# Fitting a nanobody to the helical face of a Tlp homolog

A helical surface rich in charged and polar side chains poses an awkward chemical problem. A binder must cover the scattered nonpolar groups while compensating the polar ones for the water they lose. The target here, the protein Tlp homolog from Eubacteriales, presented such a surface.

Target sequence: MDINMKQTKNPDNRVAEEERVKTKINKTMHNAEVANEILEKTNDDLLKKRLIEKNSRRQDAVRKMKEEIDEDKT

Starting nanobody: QVQLQESGGGLEQPGGSLRLSCATSGVISFINNIGWYRQAPGKQRELVATFIFRVIIKYADFVEGRFTISRDNAKNTVYLQMNGLRPEDTAVYYCHAQRWNPGRYSFDNYWGQGTQVTVSS

All structures and binding effects below were computed predictions, not experimental findings. Numbering runs sequentially along each chain and follows no antibody scheme. A script made each mutant from the best design so far, called the incumbent, and substituted positions always belong to the binder.

## CDR1 and CDR3 around target M29

The first mutant changed F to H at position 30, and predicted binding was essentially unaffected. Neither ring made steady contact with the target from this CDR1 position, which probably explained the indifference to polarity. The starting design remained the incumbent.

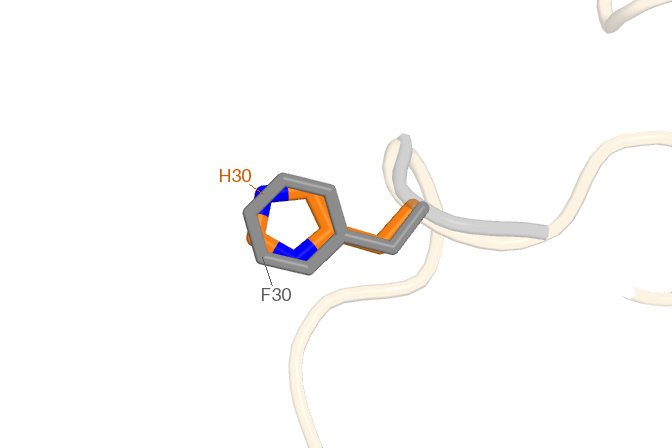
F to H at position 30, with the old side chain gray and the new one orange; target residues, blue in close-ups, were too distant to draw. The close-ups each come from a single predicted structure, whose polar contacts are dashed; the text follows the consensus of the predictions, so the two can differ.

With W to F at position 100, the binder was expected to bind more tightly. In CDR3, tryptophan had rested against target I25, M29 and V62. Phenylalanine kept the first two, while the backbone of binder P102 gained a hydrogen bond to target N26. The smaller ring may have let the loop settle against the helix. This mutant became the incumbent.

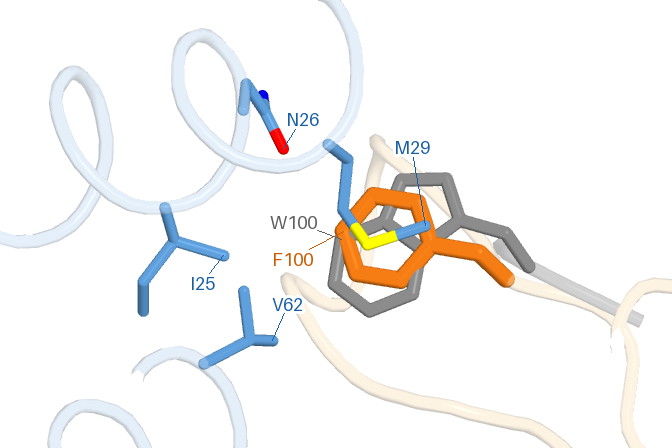
W to F at position 100, with target I25, N26, M29 and V62.

## CDR2 and the loops beside it

Carrying F to W at position 53, the binder was predicted to underperform the incumbent. The CDR2 phenylalanine had lain against target M29, A32, N55 and Q59. Tryptophan leaned on target M29, A32 and E33 and formed hydrogen bonds to Q59 and the N55 backbone. These bonds apparently did not repay the altered packing in this setting, and the substitution was dropped.

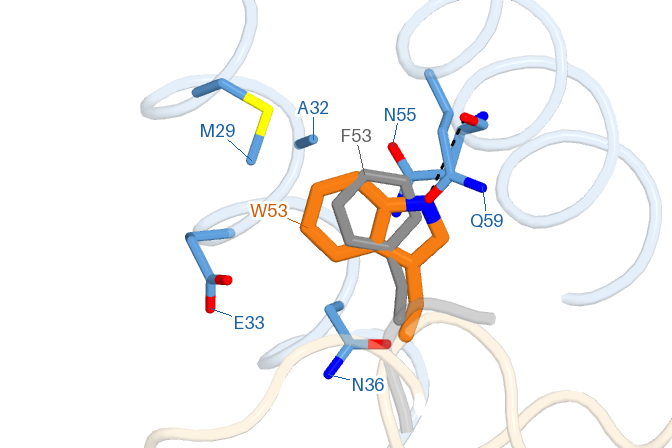
F to W at position 53, with target M29, A32, E33, N36, N55 and Q59.

The next mutant combined F to W at position 53, Q to E at position 98 and F to Y at position 100, which greatly reduced predicted binding. The original residues had covered target I25 and M29 and, through binder Q98, hydrogen-bonded to target R63. No reliable bound arrangement emerged, so the loss could not be traced to any one contact or substitution. The incumbent stood.

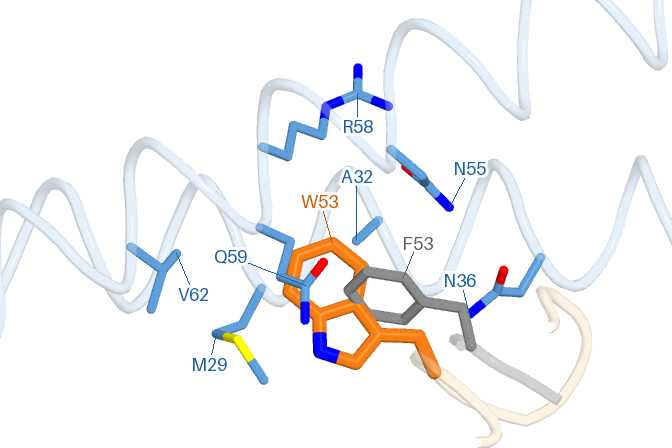
F to W at position 53, with target M29, A32, N36, N55, R58, Q59 and V62.

Tried again, now alongside binder F100, F to H at position 30 performed on a par with the incumbent in the predictions. The position still had no steady partner on the target, and histidine was not adopted.

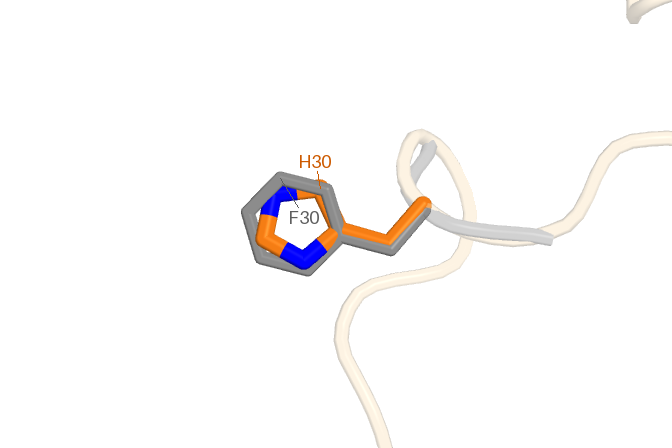
F to H at position 30, with no target residue near enough to draw.

## The two ends of the interface

Y to Q at position 105 brought a predicted loss of binding. The CDR3 tyrosine had lain across target K22, I25 and N26, whereas glutamine reached only K22 and I25. A flat ring can cover the hydrocarbon portions even of polar side chains, and a flexible amide probably did this less well. Tyrosine stayed.

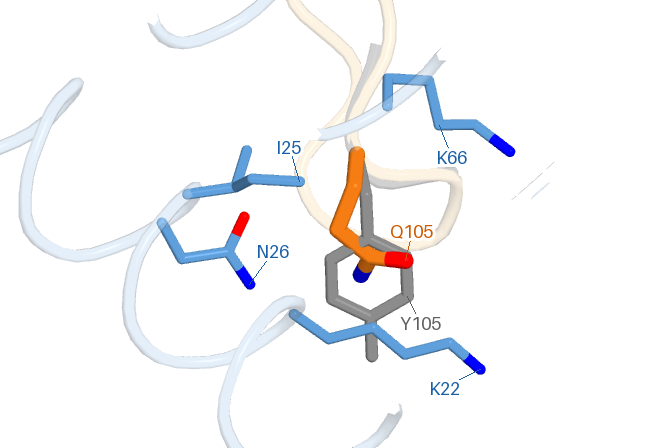
Y to Q at position 105, with target K22, I25, N26 and K66.

As for V to F at position 55, computed binding was about the same. Valine had touched target L39, and the ring also reached target N36, E40 and I52. Neighbouring CDR2 residues gained contacts, but binder F107 left target Q59. Touching more of the target offered no evident net benefit, and valine was retained.

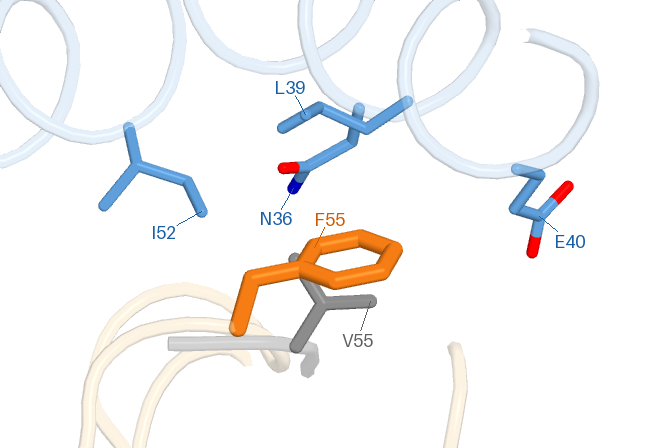
V to F at position 55, with target N36, L39, E40 and I52.

## Around target Q59 and R63

With N to K at position 32, F to W at position 53 and Q to E at position 98 together, the binder was expected to bind more tightly. Binder N32 had only grazed target M29 and E33, whereas lysine lay against target Q59. Binder W53 sat along target N55, S56 and Q59, hydrogen-bonding to S56 and giving up phenylalanine's contacts with M29, A32 and N36. Binder E98 turned the hydrogen bond with target R63 into a salt bridge and also bonded to Q59.

Elsewhere, binder N33 lost its hydrogen bond to target Q59, while binder F30 came to rest on target M29 and E33, its backbone bonding to E33. Since tryptophan alone had been unfavorable, the gain seemed to depend on the accompanying changes, although none could be credited individually. All three were carried forward.

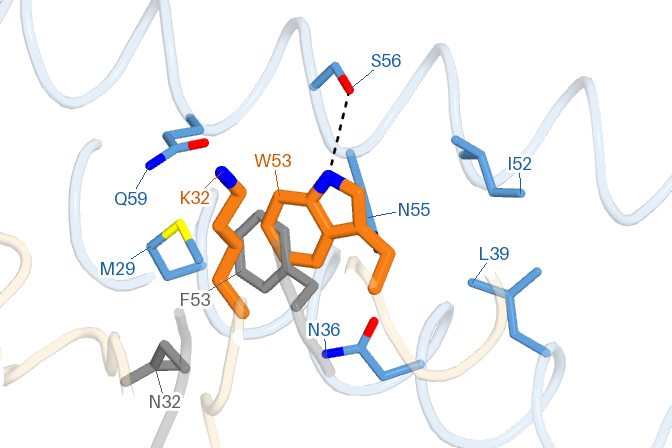
F to W at position 53 and N to K at position 32, with target M29, N36, L39, I52, N55, S56 and Q59.

## Across the three loops

A mutant with R to K at position 54, Y to L at position 105 and F to L at position 107 was predicted to fall far below the incumbent. Arginine had formed salt bridges with target E33 and E40, and the two rings had covered target K22, I25, N26, M29, Q59 and K66. Preserving charge and nonpolar character was apparently insufficient, but without a dependable model of the complex the cause remained unresolved. The set was discarded.

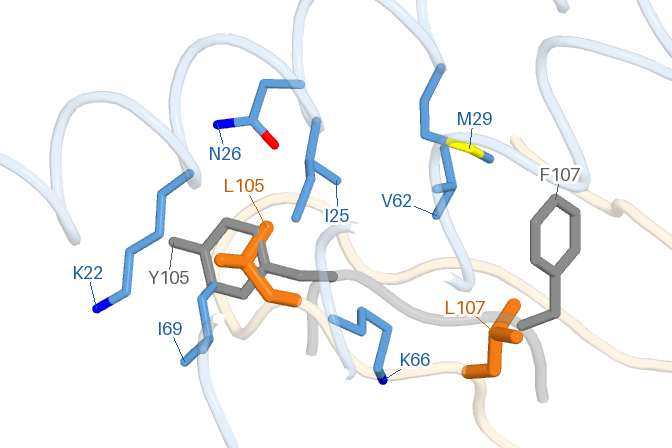
Y to L at position 105 and F to L at position 107, with target K22, I25, N26, M29, V62, K66 and I69.

Combining F to L at position 30, Y to G at position 105 and F to Y at position 107 sharply reduced predicted binding. The mutant altered two rings that touched target M29 and removed the side chain lying along target K22 and I25. It could not be placed on the target with confidence, so lost packing was only a plausible explanation. None of these substitutions was kept.

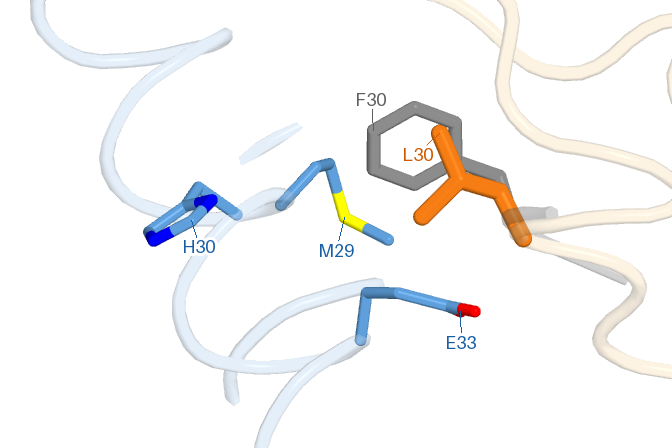
F to L at position 30, laid onto the earlier design's pose, with target M29, H30 and E33.

## CDR1 and CDR2 along the helices

Retested on the current incumbent, V to F at position 55 performed far worse in the predictions. Valine now touched target L39 and I52, while phenylalanine met L39 and E40. Binder W53 gained contact with target M29, but binder E98 lost its salt bridge to target R63 and binder S106 left target K66. Bulk that the earlier interface had tolerated may have tilted this one. Valine stayed.

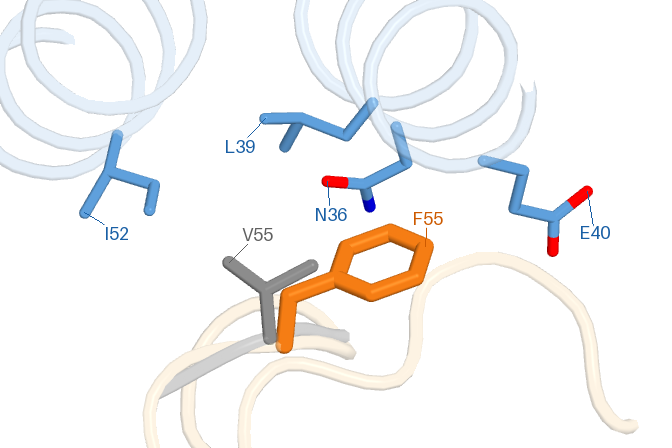
V to F at position 55, with target N36, L39, E40 and I52.

F to H at position 30 also returned, this time with a large predicted loss. Phenylalanine had by now engaged target M29 and E33, whereas histidine merely brushed E33. Despite some new contacts elsewhere, the salt bridge from binder framework residue R71 to target E40 disappeared. A more polar ring seemed harmless while the position was idle and costly once it had methionine to cover. The incumbent was unchanged.

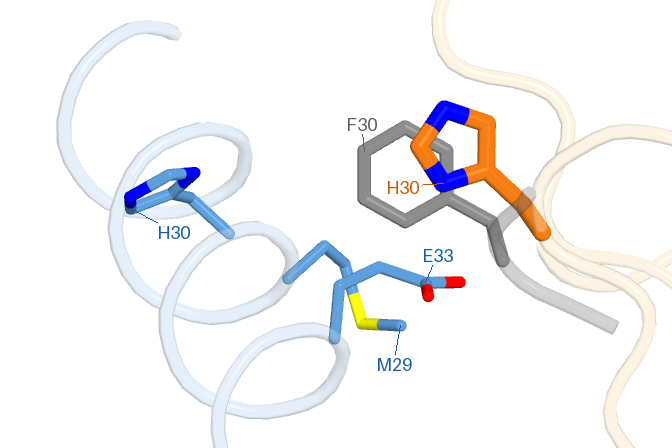
F to H at position 30, with the target's M29, H30 and E33.

In the case of I to L at position 56, predicted binding improved. Both isomers rested against target I52, so the contacts did not explain the difference. Moving the branch point away from the backbone may have eased the fit. Leucine entered the incumbent.

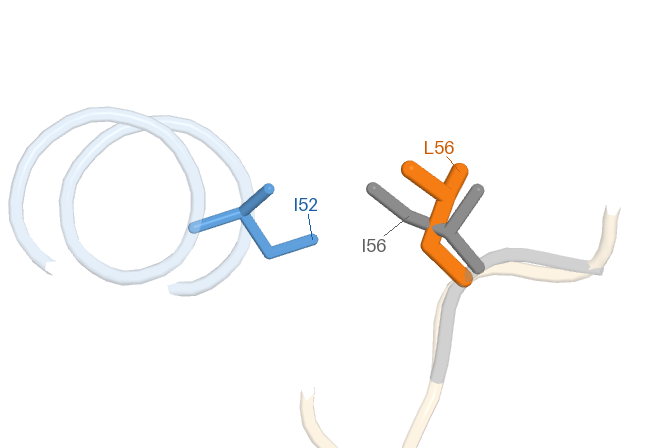
I to L at position 56, with target I52.

With F to L at position 30, the binder was expected to bind much less tightly. Leucine preserved the contacts with target M29 and E33, including the backbone hydrogen bond, yet binder F100 and P102 both lost hold of target N26. A change of shape in CDR1 may thus have shifted CDR3. Phenylalanine was retained.

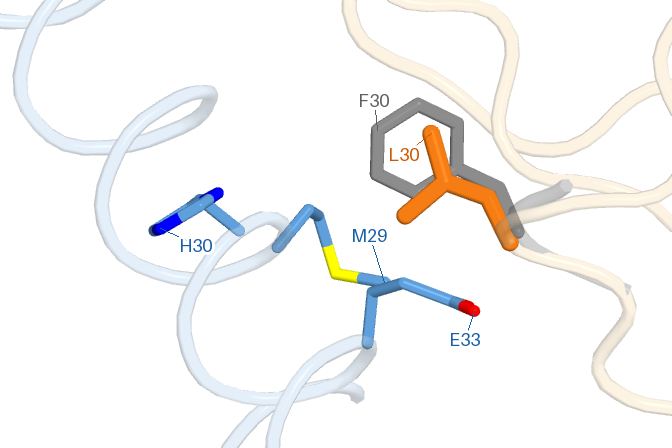
F to L at position 30, with target M29, H30 and E33.

## The target's glutamates and amides

Bearing R to G at position 54, the binder was predicted to trail the incumbent by a wide margin. Arginine had paired with target E33 and E40 and leaned on N36, whereas glycine made no lasting contact. Neighbouring binder W53 also came away from target S56 and Q59. The loss of charge pairing, perhaps compounded by a looser backbone, was the likely cause. Arginine stayed.

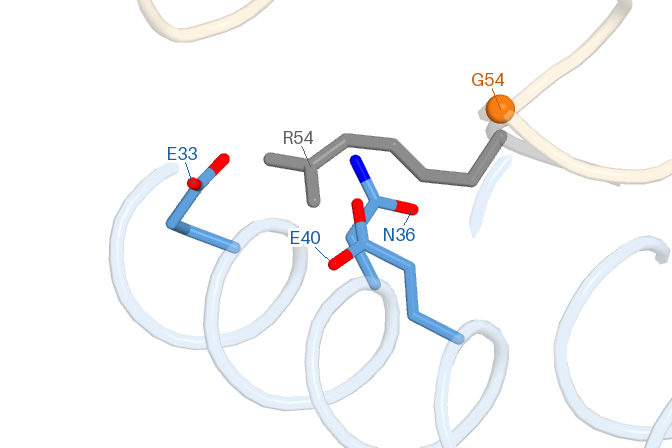
R to G at position 54, with target E33, N36 and E40.

What P to A at position 102 did to modelled binding was reduce it. The proline backbone had hydrogen-bonded to target N26, but alanine scarcely reached that residue, and binder F100 lost touch with it too. Proline restricts backbone rotation and probably held the loop in a suitable shape. The mutant was set aside.

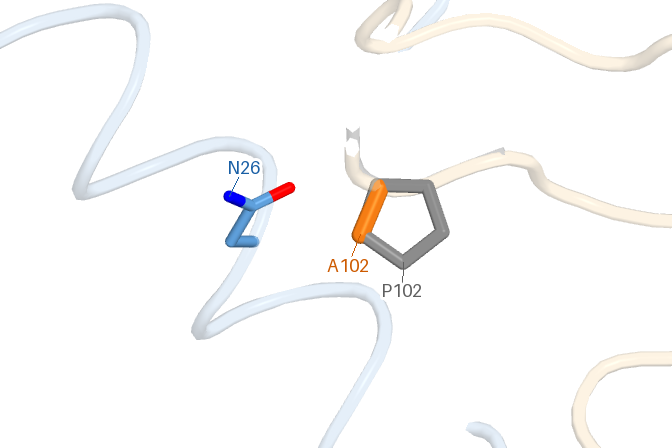
P to A at position 102, with target N26.

The mutant with K to H at position 32 was predicted to perform far worse than the incumbent. Lysine had both lain against target Q59 and hydrogen-bonded to it, while histidine only skimmed N36 and Q59. Binder F107 gained target V62, but binder F30 lost target M29 and its bond to E33, and binder R71 lost its bridge to target E40. Lysine's reach may have helped seat CDR1, and it was kept.

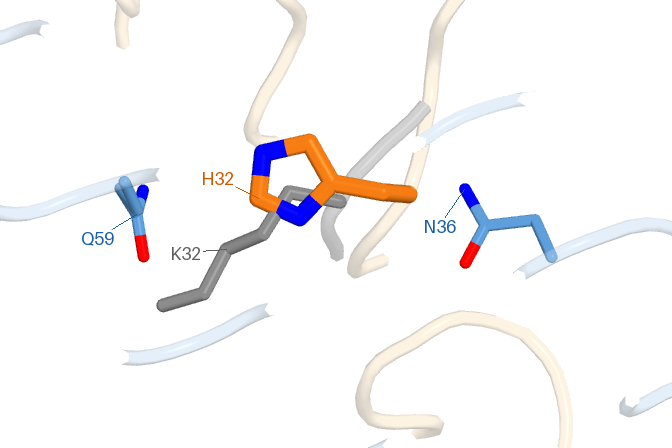
K to H at position 32, with target N36 and Q59.

For F to I at position 30, the predicted consequence was a loss of binding. Isoleucine still touched target M29 and E33 but lacked the backbone hydrogen bond. Binder K32 also left target Q59, and binder L56 left target I52. As with leucine, nonpolar character alone seemed unable to replace the phenyl ring, and the substitution was rejected.

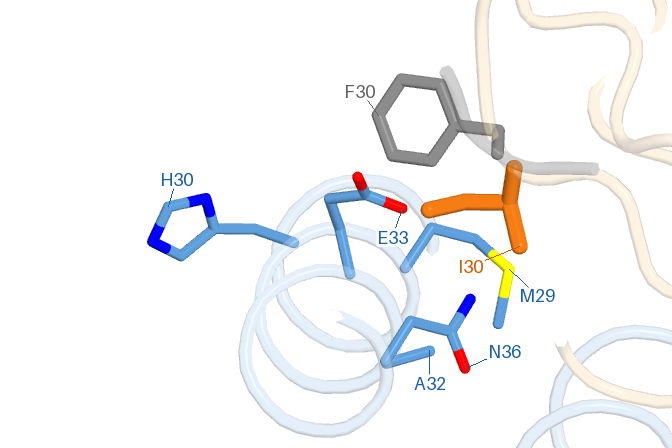
F to I at position 30, with target M29, H30, A32, E33 and N36.

## The whole interface

The best design carried N to K at position 32, F to W at position 53, I to L at position 56, Q to E at position 98 and W to F at position 100. It was predicted to bind far better than the starting nanobody, with a confidently modelled interface.

Final sequence: QVQLQESGGGLEQPGGSLRLSCATSGVISFIKNIGWYRQAPGKQRELVATFIWRVLIKYADFVEGRFTISRDNAKNTVYLQMNGLRPEDTAVYYCHAERFNPGRYSFDNYWGQGTQVTVSS

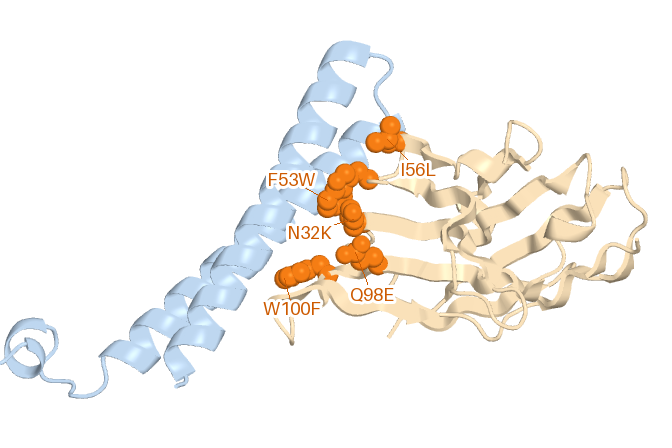
The final complex, with the target pale blue, the binder pale orange and side chains that differ from the start as orange spheres.

The predictions favored aromatic cover along the target helix from K22 to E33, supplied by binder F30, F100, Y105 and F107. Phenylalanine was preferred to tryptophan at position 100 and, once CDR1 was engaged, to histidine, leucine or isoleucine at position 30. Tyrosine was preferred to glutamine at position 105, while position 107 was never tested alone. Proline at position 102 appeared to present the backbone to target N26.

For the polar surface, they favored long side chains and complementary charges: binder R54 between target E33 and E40, binder K32 reaching target Q59, and binder E98 opposite target R63. Binder W53 was favored only in a combination with K32 and E98. Near target L39 and I52, the preferred side chains were aliphatic, with valine at position 55 and leucine at position 56.

In this arrangement, the predictions argued against adding a bulky ring at position 55, shortening the basic side chains at positions 32 and 54, relaxing the proline, or replacing several contact rings at once. They also cautioned against assuming that a substitution tolerated in one design would remain harmless after its neighbours had changed.